The binder, a nanobody, covered an arginine-rich surface of a nucleotidyltransferase domain-containing protein from a Chloroflexota bacterium. This patch comprised a loop bearing two consecutive arginines, the leucine just before them, and a helix near the C terminus. All structures and effects on binding described here came from computational prediction rather than measurement.

Target sequence: MPARDRPPKTAADLTPEEMEAYRRAAQARRTARERAIAARRQRAWNVAHASARLLKTRFGARRVWAFGSLLRRGFDLDSDVDLMVEGLSPAQLNQALEAIQELDPEIGVDLLRWEEKTLPASLRRRVEREGVEL

Starting nanobody sequence: QVQLVESGGALVQPGGSLRLSCAASGFTFDPYLSRWYRQAPGKEREWVAGMNQIVGATSYEDSVKGRFTISRDDARNTVYLQMNSLKPEDTAVYYCNVEDERNYWGQGTQVTVSS

Folding the sequences together gives this model.
């Protein structure tokens, strides 16, 4: 019968050797999470570049930028790719999103059209100044 | 608490150079976005340059491209703006802005370009 099914004791009951084992396991979980985040960020960049190529070649888009959490420290395991596209018509939006979603089903993509009249001016400025053009 | 202190502003002749410094104090401070703004008398504050350390990108306002360079020295916890080929229209108070979870602003340093 495996002893691993027993609940752990409180910290006050642990030997020095048991405390070291808990510290080592916690560090291993942190390292694994960091690696998973780095791997997802790389997949997200691959999706961003593939999406830009697809938008330009299949839908006639002129310019595409990445912005949002992909460019920020807070990118995490559930983060999506945020793209801004110039030269995509409103009529093309659903077809473009469907094609993009097929690139990597685990990576969500939010797509905003540059010409959309309801976009805040501050968002356009932020994308121009701090976005990455693809 | 994080504080930003700009320095290096001076009176220079047209065509001259200056390097502005923005030193951060705060033992847990590690921003990934660094920016410079400037405000000329009677004008609105305008963005000049930005640097994103996560993606290794820099960007510049059109009128300063090729003349100004933003950089960072992590060992000194300092952001720089190297300004070359200065013109009278570069006269302004220059402000440092850095962002991590919050935005932090310096007090500004005066740059005056005049004969």
């Amino acid at each position: 019968m495996p002893a691993r099914d027993r609940p752990p004791k409180t910290a006050a009951d642990l030997t020095p050797e048991e405390m070291e084992a808990y510290r080592r396991a916690a560090q291993a979980r942190r390292t694994a999470r960091e690696r998973a985040i780095a791997a997802r960020r790389q997949r997200a960049w691959n999706v961003a570049h593939a999406s830009a190529r697809l938008l330009k070649t299949r839908f006639g888009a002129r310019r595409v930028w990445a912005f949002g959490s992909l460019l920020r420290r807070g990118f995490d395991l559930d983060s999506d790719v945020d793209l801004m596209v110039e030269g995509l018509s409103p009529a093309q939006l659903n077809q473009a999103l469907e094609a993009i979603q097929e690139l990597d089903p685990e990576i969500g993509v939010d797509l905003l059209r540059w010409e959309e009249k309801t976009l805040p001016a501050s968002l356009r400025r932020r994308v121009e100044r701090e976005g990455v053009e693809l | 608490q994080v504080q930003l202190v700009e320095s290096g502003g001076a009176l220079v002749q047209p065509g001259g150079s200056l390097r502005l410094s923005c030193a951060a104090s705060g033992f847990t401070f590690d921003p990934y976005l660094s920016r410079w703004y400037r405000q000329a008398p009677g004008k609105e504050r305008e963005w000049v340059a930005g640097m994103n350390q996560i993606v290794g990108a820099t960007s510049y306002e059109d009128s300063v491209k090729g003349r100004f360079t933003i950089s960072r020295d992590d060992a000194r916890n300092t952001v720089y703006l190297q300004m070359n080929s200065l013109k009278p229209e570069d006269t302004a108070v220059y402000y440092c802005n850095v962002e991590d979870e919050r935005n932090y602003w310096g007090q500004g340093t005066q740059v005056t370009v005049s004969s």

Numbering is sequential along each chain and follows no antibody scheme. In the starting model, binder Asp30, Tyr32, Ile54, Glu99 and Asp100 surrounded target Arg72 and Arg73, while binder Asn52 and Val55 met target Leu71. Binder Arg35 paired with target Glu130, and binder Trp47 and Ser59 contacted target Arg129. Each round mutated the running best, initially this design, and was compared with it.

## Round 1: Y32L

Y32L, in CDR1, caused a large predicted loss. Binder Tyr32 had hydrogen-bonded to target Arg72 and lain against both Arg72 and Arg73, whereas the leucine variant could not be docked with confidence. A purely aliphatic side chain probably offered too little to these charged groups.

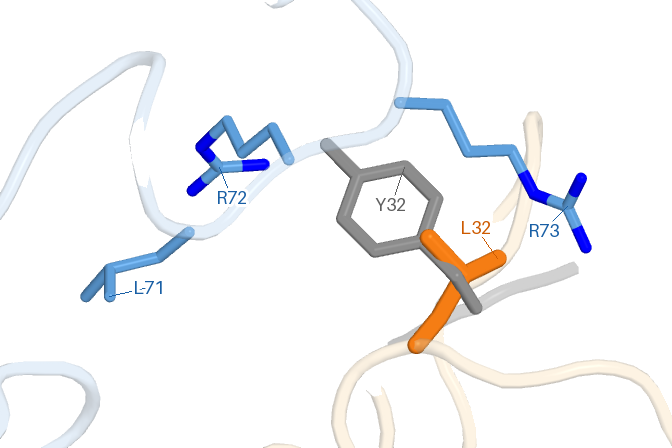
Y32L beside target Leu71, Arg72 and Arg73, with the old side chain in gray, the new one in orange and target residues in blue. Throughout, dashed lines are the polar contacts of just the one model drawn; the text goes by what most predictions agree on, which may be fewer bonds.

## Round 2: I54L + E99Y + D100N

I54L + E99Y + D100N strongly underperformed in silico, yielding no reliable complex. In CDR2, Ile54 had rested on target Arg72 and Arg73, and in CDR3, Glu99 and Asp100 had formed salt bridges with Arg72 and Arg73, respectively. Removing two acids from a basic site was a plausible cause, although no mutation was tested separately.

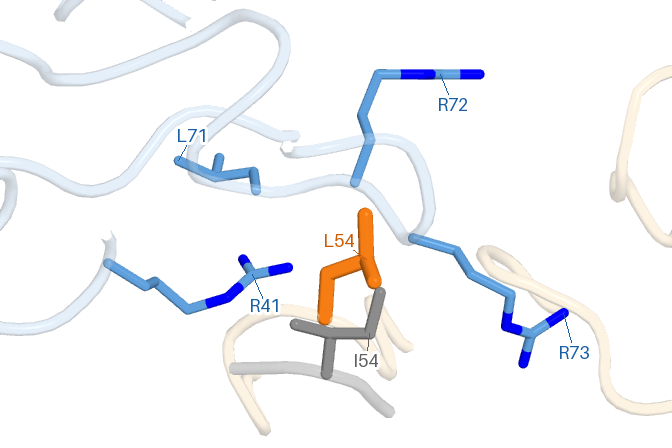
I54L, overlaid on the earlier pose, near target Arg41, Leu71, Arg72 and Arg73.

## Round 3: Y32S

Y32S was predicted to diminish binding. Serine still touched target Arg72 and added a hydrogen bond to the Arg73 backbone, but tyrosine's hydrogen bond to Arg72 and its packing against Arg73 were gone. The new bond apparently did not make up for them.

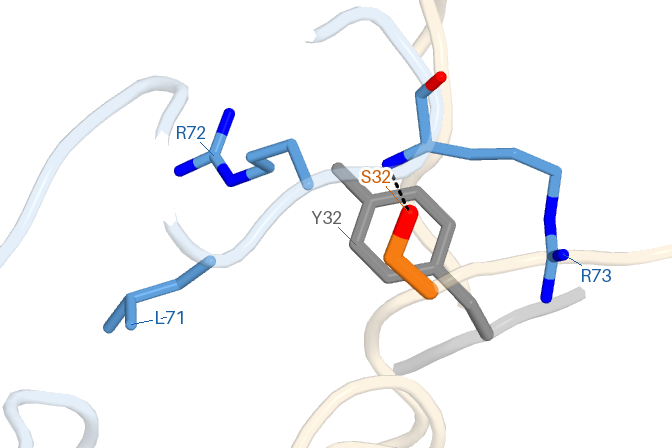
Y32S with target Leu71, Arg72 and Arg73.

## Round 4: Y32F + L33I + E99A

For Y32F + L33I + E99A, the predicted loss was large, and the binding mode became uncertain. The mutations removed the Tyr32 hydroxyl and the Glu99 carboxylate, both polar partners of target Arg72, and reshaped Leu33, which had only grazed target Arg72 and Glu130. Depriving Arg72 of both partners may have mattered, but the individual effects were unresolved.

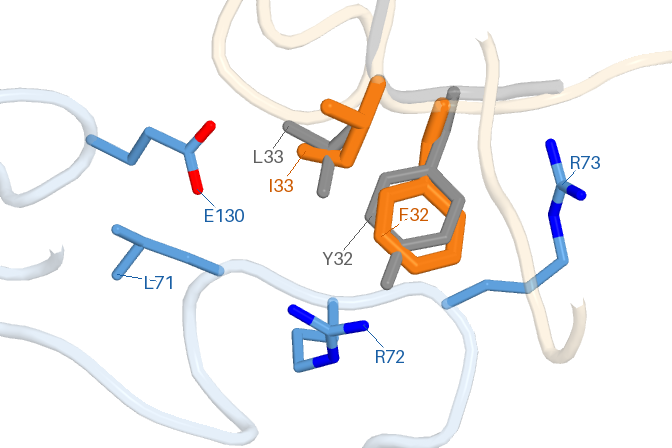
Y32F and L33I, overlaid on the earlier pose, near target Leu71, Arg72, Arg73 and Glu130.

## Round 5: Y32D

Y32D outperformed the starting design in silico and became the running best. Aspartate kept tyrosine's packing against target Arg72 and Arg73, formed salt bridges with both, and hydrogen-bonded to the Arg73 backbone. A short acid thus appeared to suit the paired positive charges.

Elsewhere, binder Leu33 settled against Arg72 and Glu99 gained a salt bridge with target Arg126. Binder Asp100 lost its salt bridge with Arg73, and Arg35 came near the like-charged Arg126.

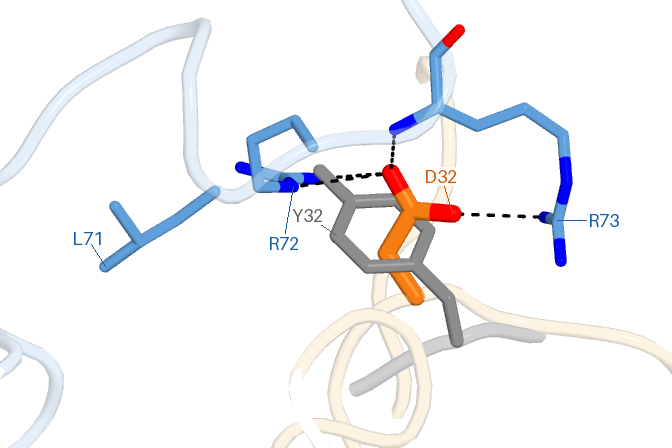
Y32D with target Leu71, Arg72 and Arg73.

## Round 6: D30V + L33S + I54K

D30V + L33S + I54K was predicted to be severely damaging, and no dependable pose emerged. Binder Asp30 had held target Arg73 through a salt bridge and a main-chain hydrogen bond, Leu33 had leaned on Arg72, and Ile54 had covered Leu71, Arg72 and Arg73. Lost packing or repulsion between lysine and the arginines could have contributed, though neither was isolated.

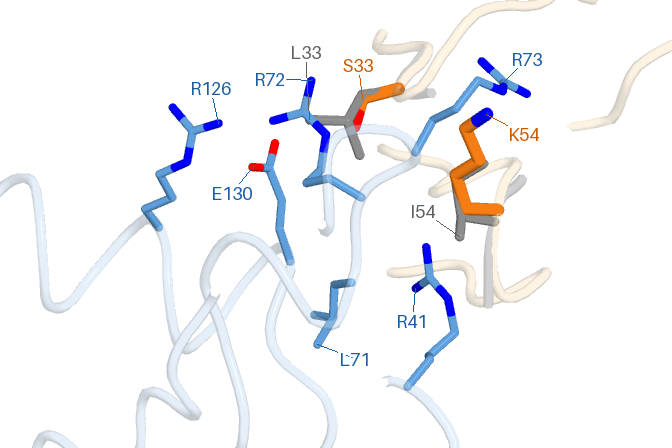
I54K and L33S, overlaid on the earlier pose, near target Arg41, Leu71, Arg72, Arg73, Arg126 and Glu130.

## Round 7: N52D

N52D, in CDR2, fell far short of the running best in silico and left the complex poorly defined. Binder Asn52 had hydrogen-bonded to the backbone of target Leu71. Its amide can donate a hydrogen to a backbone carbonyl, which a charged aspartate cannot, so the mutation probably broke this link.

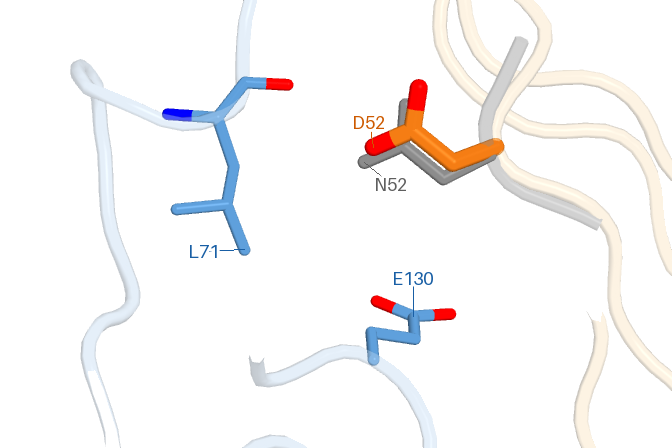
N52D, overlaid on the earlier pose, near target Leu71 and Glu130.

## Round 8: V55P

V55P was predicted to diminish binding sharply. Binder Val55 had made hydrophobic contact with target Leu71 and Val132, but the proline variant had no trustworthy placement. Proline is also nonpolar, so its constrained backbone and missing amide hydrogen may have distorted CDR2.

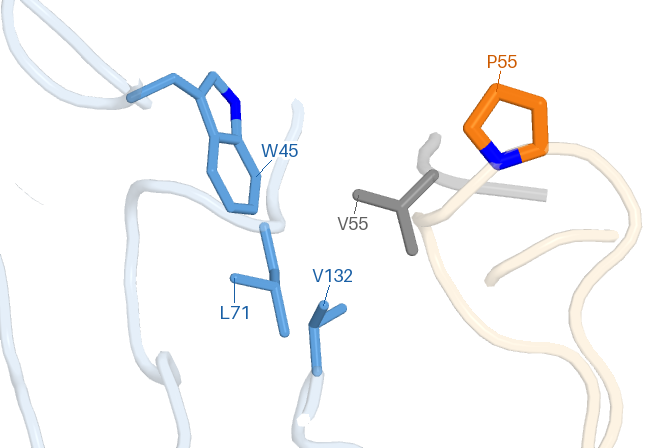
V55P, overlaid on the earlier pose, near target Trp45, Leu71 and Val132.

## Round 9: D30W + N52F + V55F

A large predicted loss followed D30W + N52F + V55F, again without a credible complex. Aromatic rings replaced the charge that Asp30 presented to target Arg73, the amide linking Asn52 to Leu71, and the compact Val55 side chain against Leu71 and Val132. Crowding or lost polar bonds were possible causes, with no single mutation implicated.

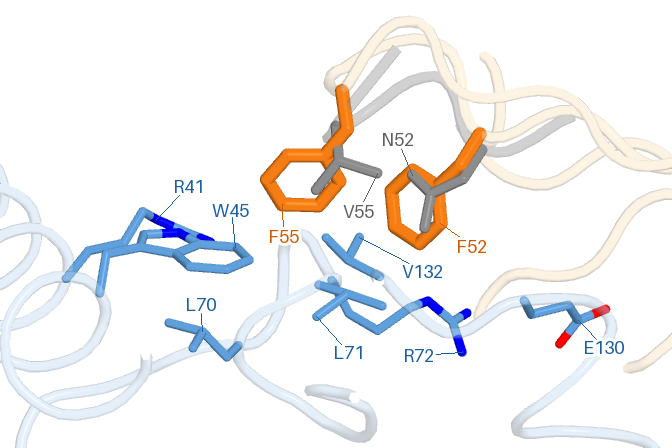
N52F and V55F, overlaid on the earlier pose, near target Arg41, Trp45, Leu71, Arg72, Glu130 and Val132.

## Round 10: P31E

P31E, in CDR1, underperformed by a wide margin in silico. Like proline, glutamate merely brushed target Arg73. Binder Val55 gained contact with target Trp45, but Asp30 lost its main-chain hydrogen bond to Arg73, and Asp32 lost both its packing and its salt bridge with Arg72. Proline may have held the loop in a shape that positioned its neighbors.

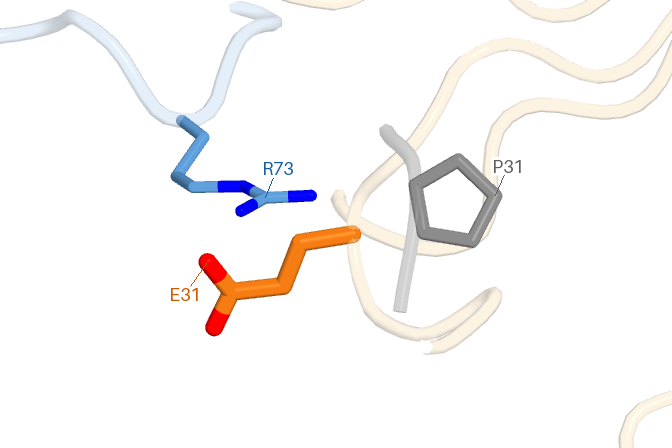
P31E beside target Arg73, with the old binder overlaid on the new pose.

## Round 11: D30S

D30S was predicted to boost binding and joined Y32D in the running best. Serine gave up the salt bridge with target Arg73 but kept the hydrogen bond from the binder's main chain. The contacts did not explain the gain, although Asp32 already paired with Arg73 and may have made a second acid redundant.

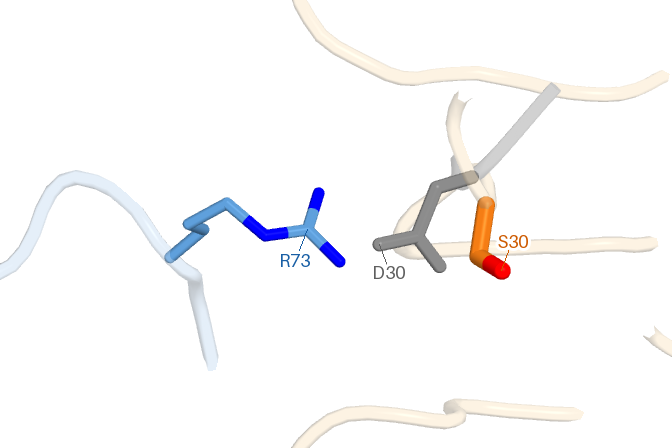
D30S beside target Arg73.

## Round 12: D32N

D32N produced a large predicted loss. Whereas Asp32 had packed and formed salt bridges with target Arg72 and Arg73, asparagine made no persistent target contact. Binder Asp100 also lost a main-chain hydrogen bond to Arg72, and binder Arg35 ended up near that like-charged residue. Because aspartate and asparagine are similar in size, the result pointed to charge as the main advantage of Asp32.

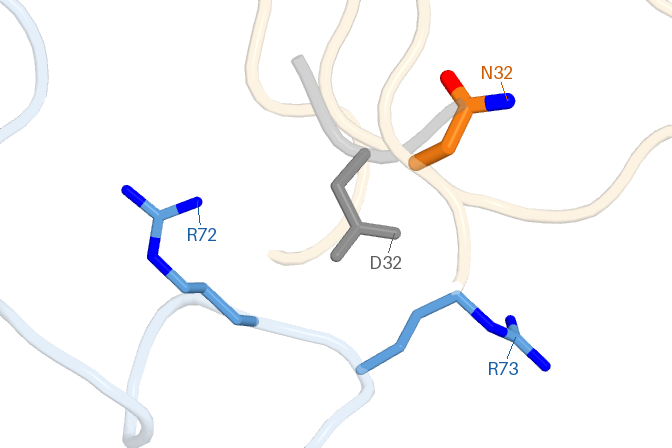
D32N with target Arg72 and Arg73.

## Round 13: I54V + V55I + A57T

I54V + V55I + A57T was predicted to be advantageous, and all three CDR2 mutations were carried forward. Val54 retained isoleucine's contacts with target Leu71, Arg72 and Arg73. Ile55 stayed against Leu71 but no longer packed on Val132, and neither alanine nor threonine at position 57 engaged the target consistently. The gain was not evident from these contacts and could not be assigned to one mutation.

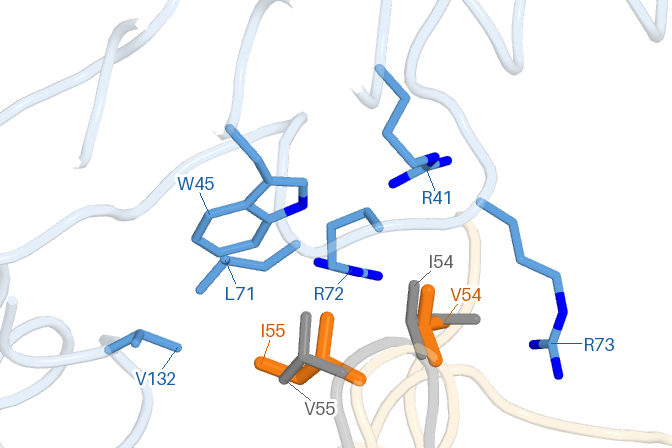
I54V and V55I with target Arg41, Trp45, Leu71, Arg72, Arg73 and Val132.

## Round 14: N52D

In the updated background, N52D was again predicted to be highly damaging. Asn52 had still been bonded to the target Leu71 backbone, and the aspartate variant could not be placed reliably. The repeated result supported a need for a hydrogen-bond donor here.

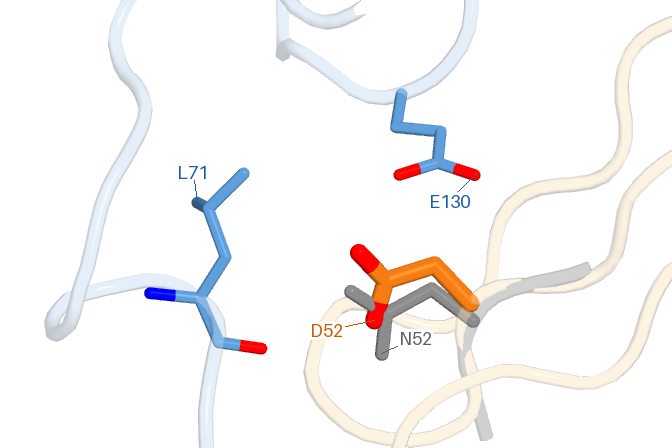
N52D, overlaid on the preceding running best's pose, near target Leu71 and Glu130.

## Round 15: L33K

L33K, in CDR1, was predicted to diminish binding greatly, with no convincing pose. Binder Leu33 had provided a nonpolar surface for target Arg72. Lysine would have put a positive charge beside that arginine, making repulsion a likely explanation.

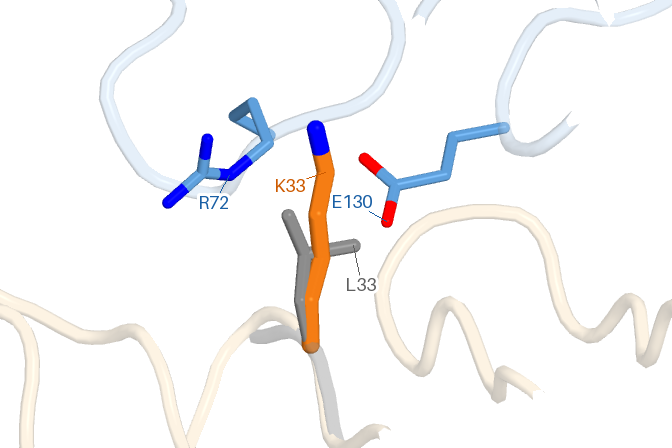
L33K, overlaid on the earlier pose, near target Arg72 and Glu130.

## Round 16: D32Y + Q53L + V54I

D32Y + Q53L + V54I markedly underperformed in silico and gave no well-defined complex. It restored two starting residues and replaced Gln53, which had scarcely reached target Arg73. Val54 had packed on Leu71, Arg72 and Arg73, and Asp32 had paired with both arginines. Losing that acid was a plausible contributor given rounds 5 and 12, but the other mutations may also have mattered.

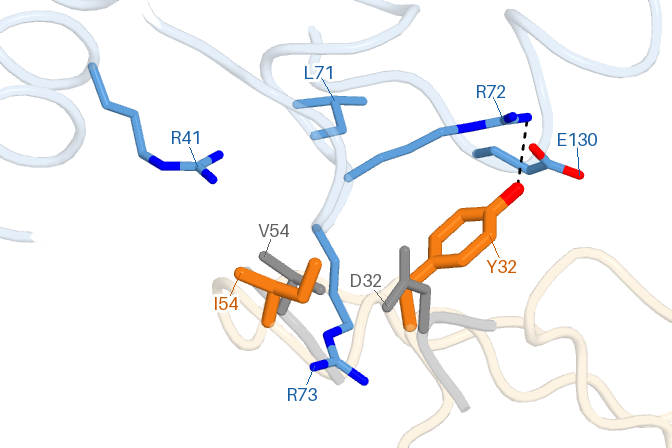
D32Y and V54I with target Arg41, Leu71, Arg72, Arg73 and Glu130.

## Final design and preferences of the site

The best design, from round 13, carried D30S + Y32D + I54V + V55I + A57T. It far outperformed the starting nanobody in silico, and its interface was predicted with confidence.

Final nanobody sequence: QVQLVESGGALVQPGGSLRLSCAASGFTFSPDLSRWYRQAPGKEREWVAGMNQVIGTTSYEDSVKGRFTISRDDARNTVYLQMNSLKPEDTAVYYCNVEDERNYWGQGTQVTVSS

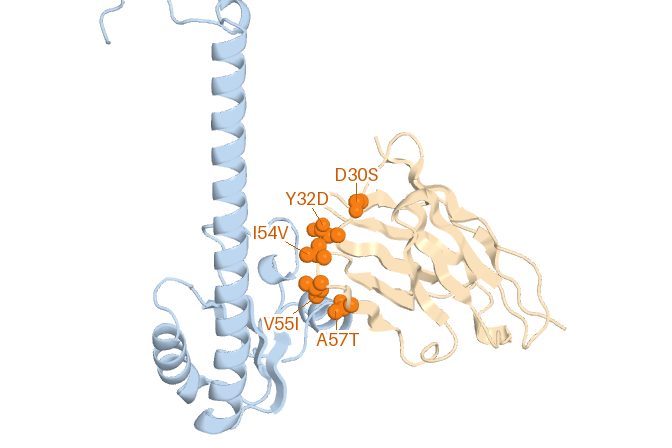
The final complex, with the target in pale blue, the binder in pale orange and side chains differing from the start as orange spheres.

The predictions favored a binder organized around target Leu71, Arg72 and Arg73. They preferred aspartate at binder position 32 to engage both arginines, a hydrogen-bonding asparagine at 52 for the Leu71 backbone, and proline at 31. Aliphatic side chains at 33, 54 and 55 supplied the packing, while serine was preferred to aspartate at 30 once Asp32 was present. Binder Glu99 and the Asp100 main chain also held Arg72, but were never tested alone. The contacts of binder Arg35 with target Glu130, and of Trp47 and Ser59 with target Arg129, were present in both the starting and final models and were not probed by mutation.

The predictions disfavored replacing Asp32 with a neutral residue, placing lysine at 33 beside Arg72, and introducing proline at 55. Nor did they reward negative charge indiscriminately: despite the basic surface, an acid was favored at position 32 but disfavored at 31 and 52.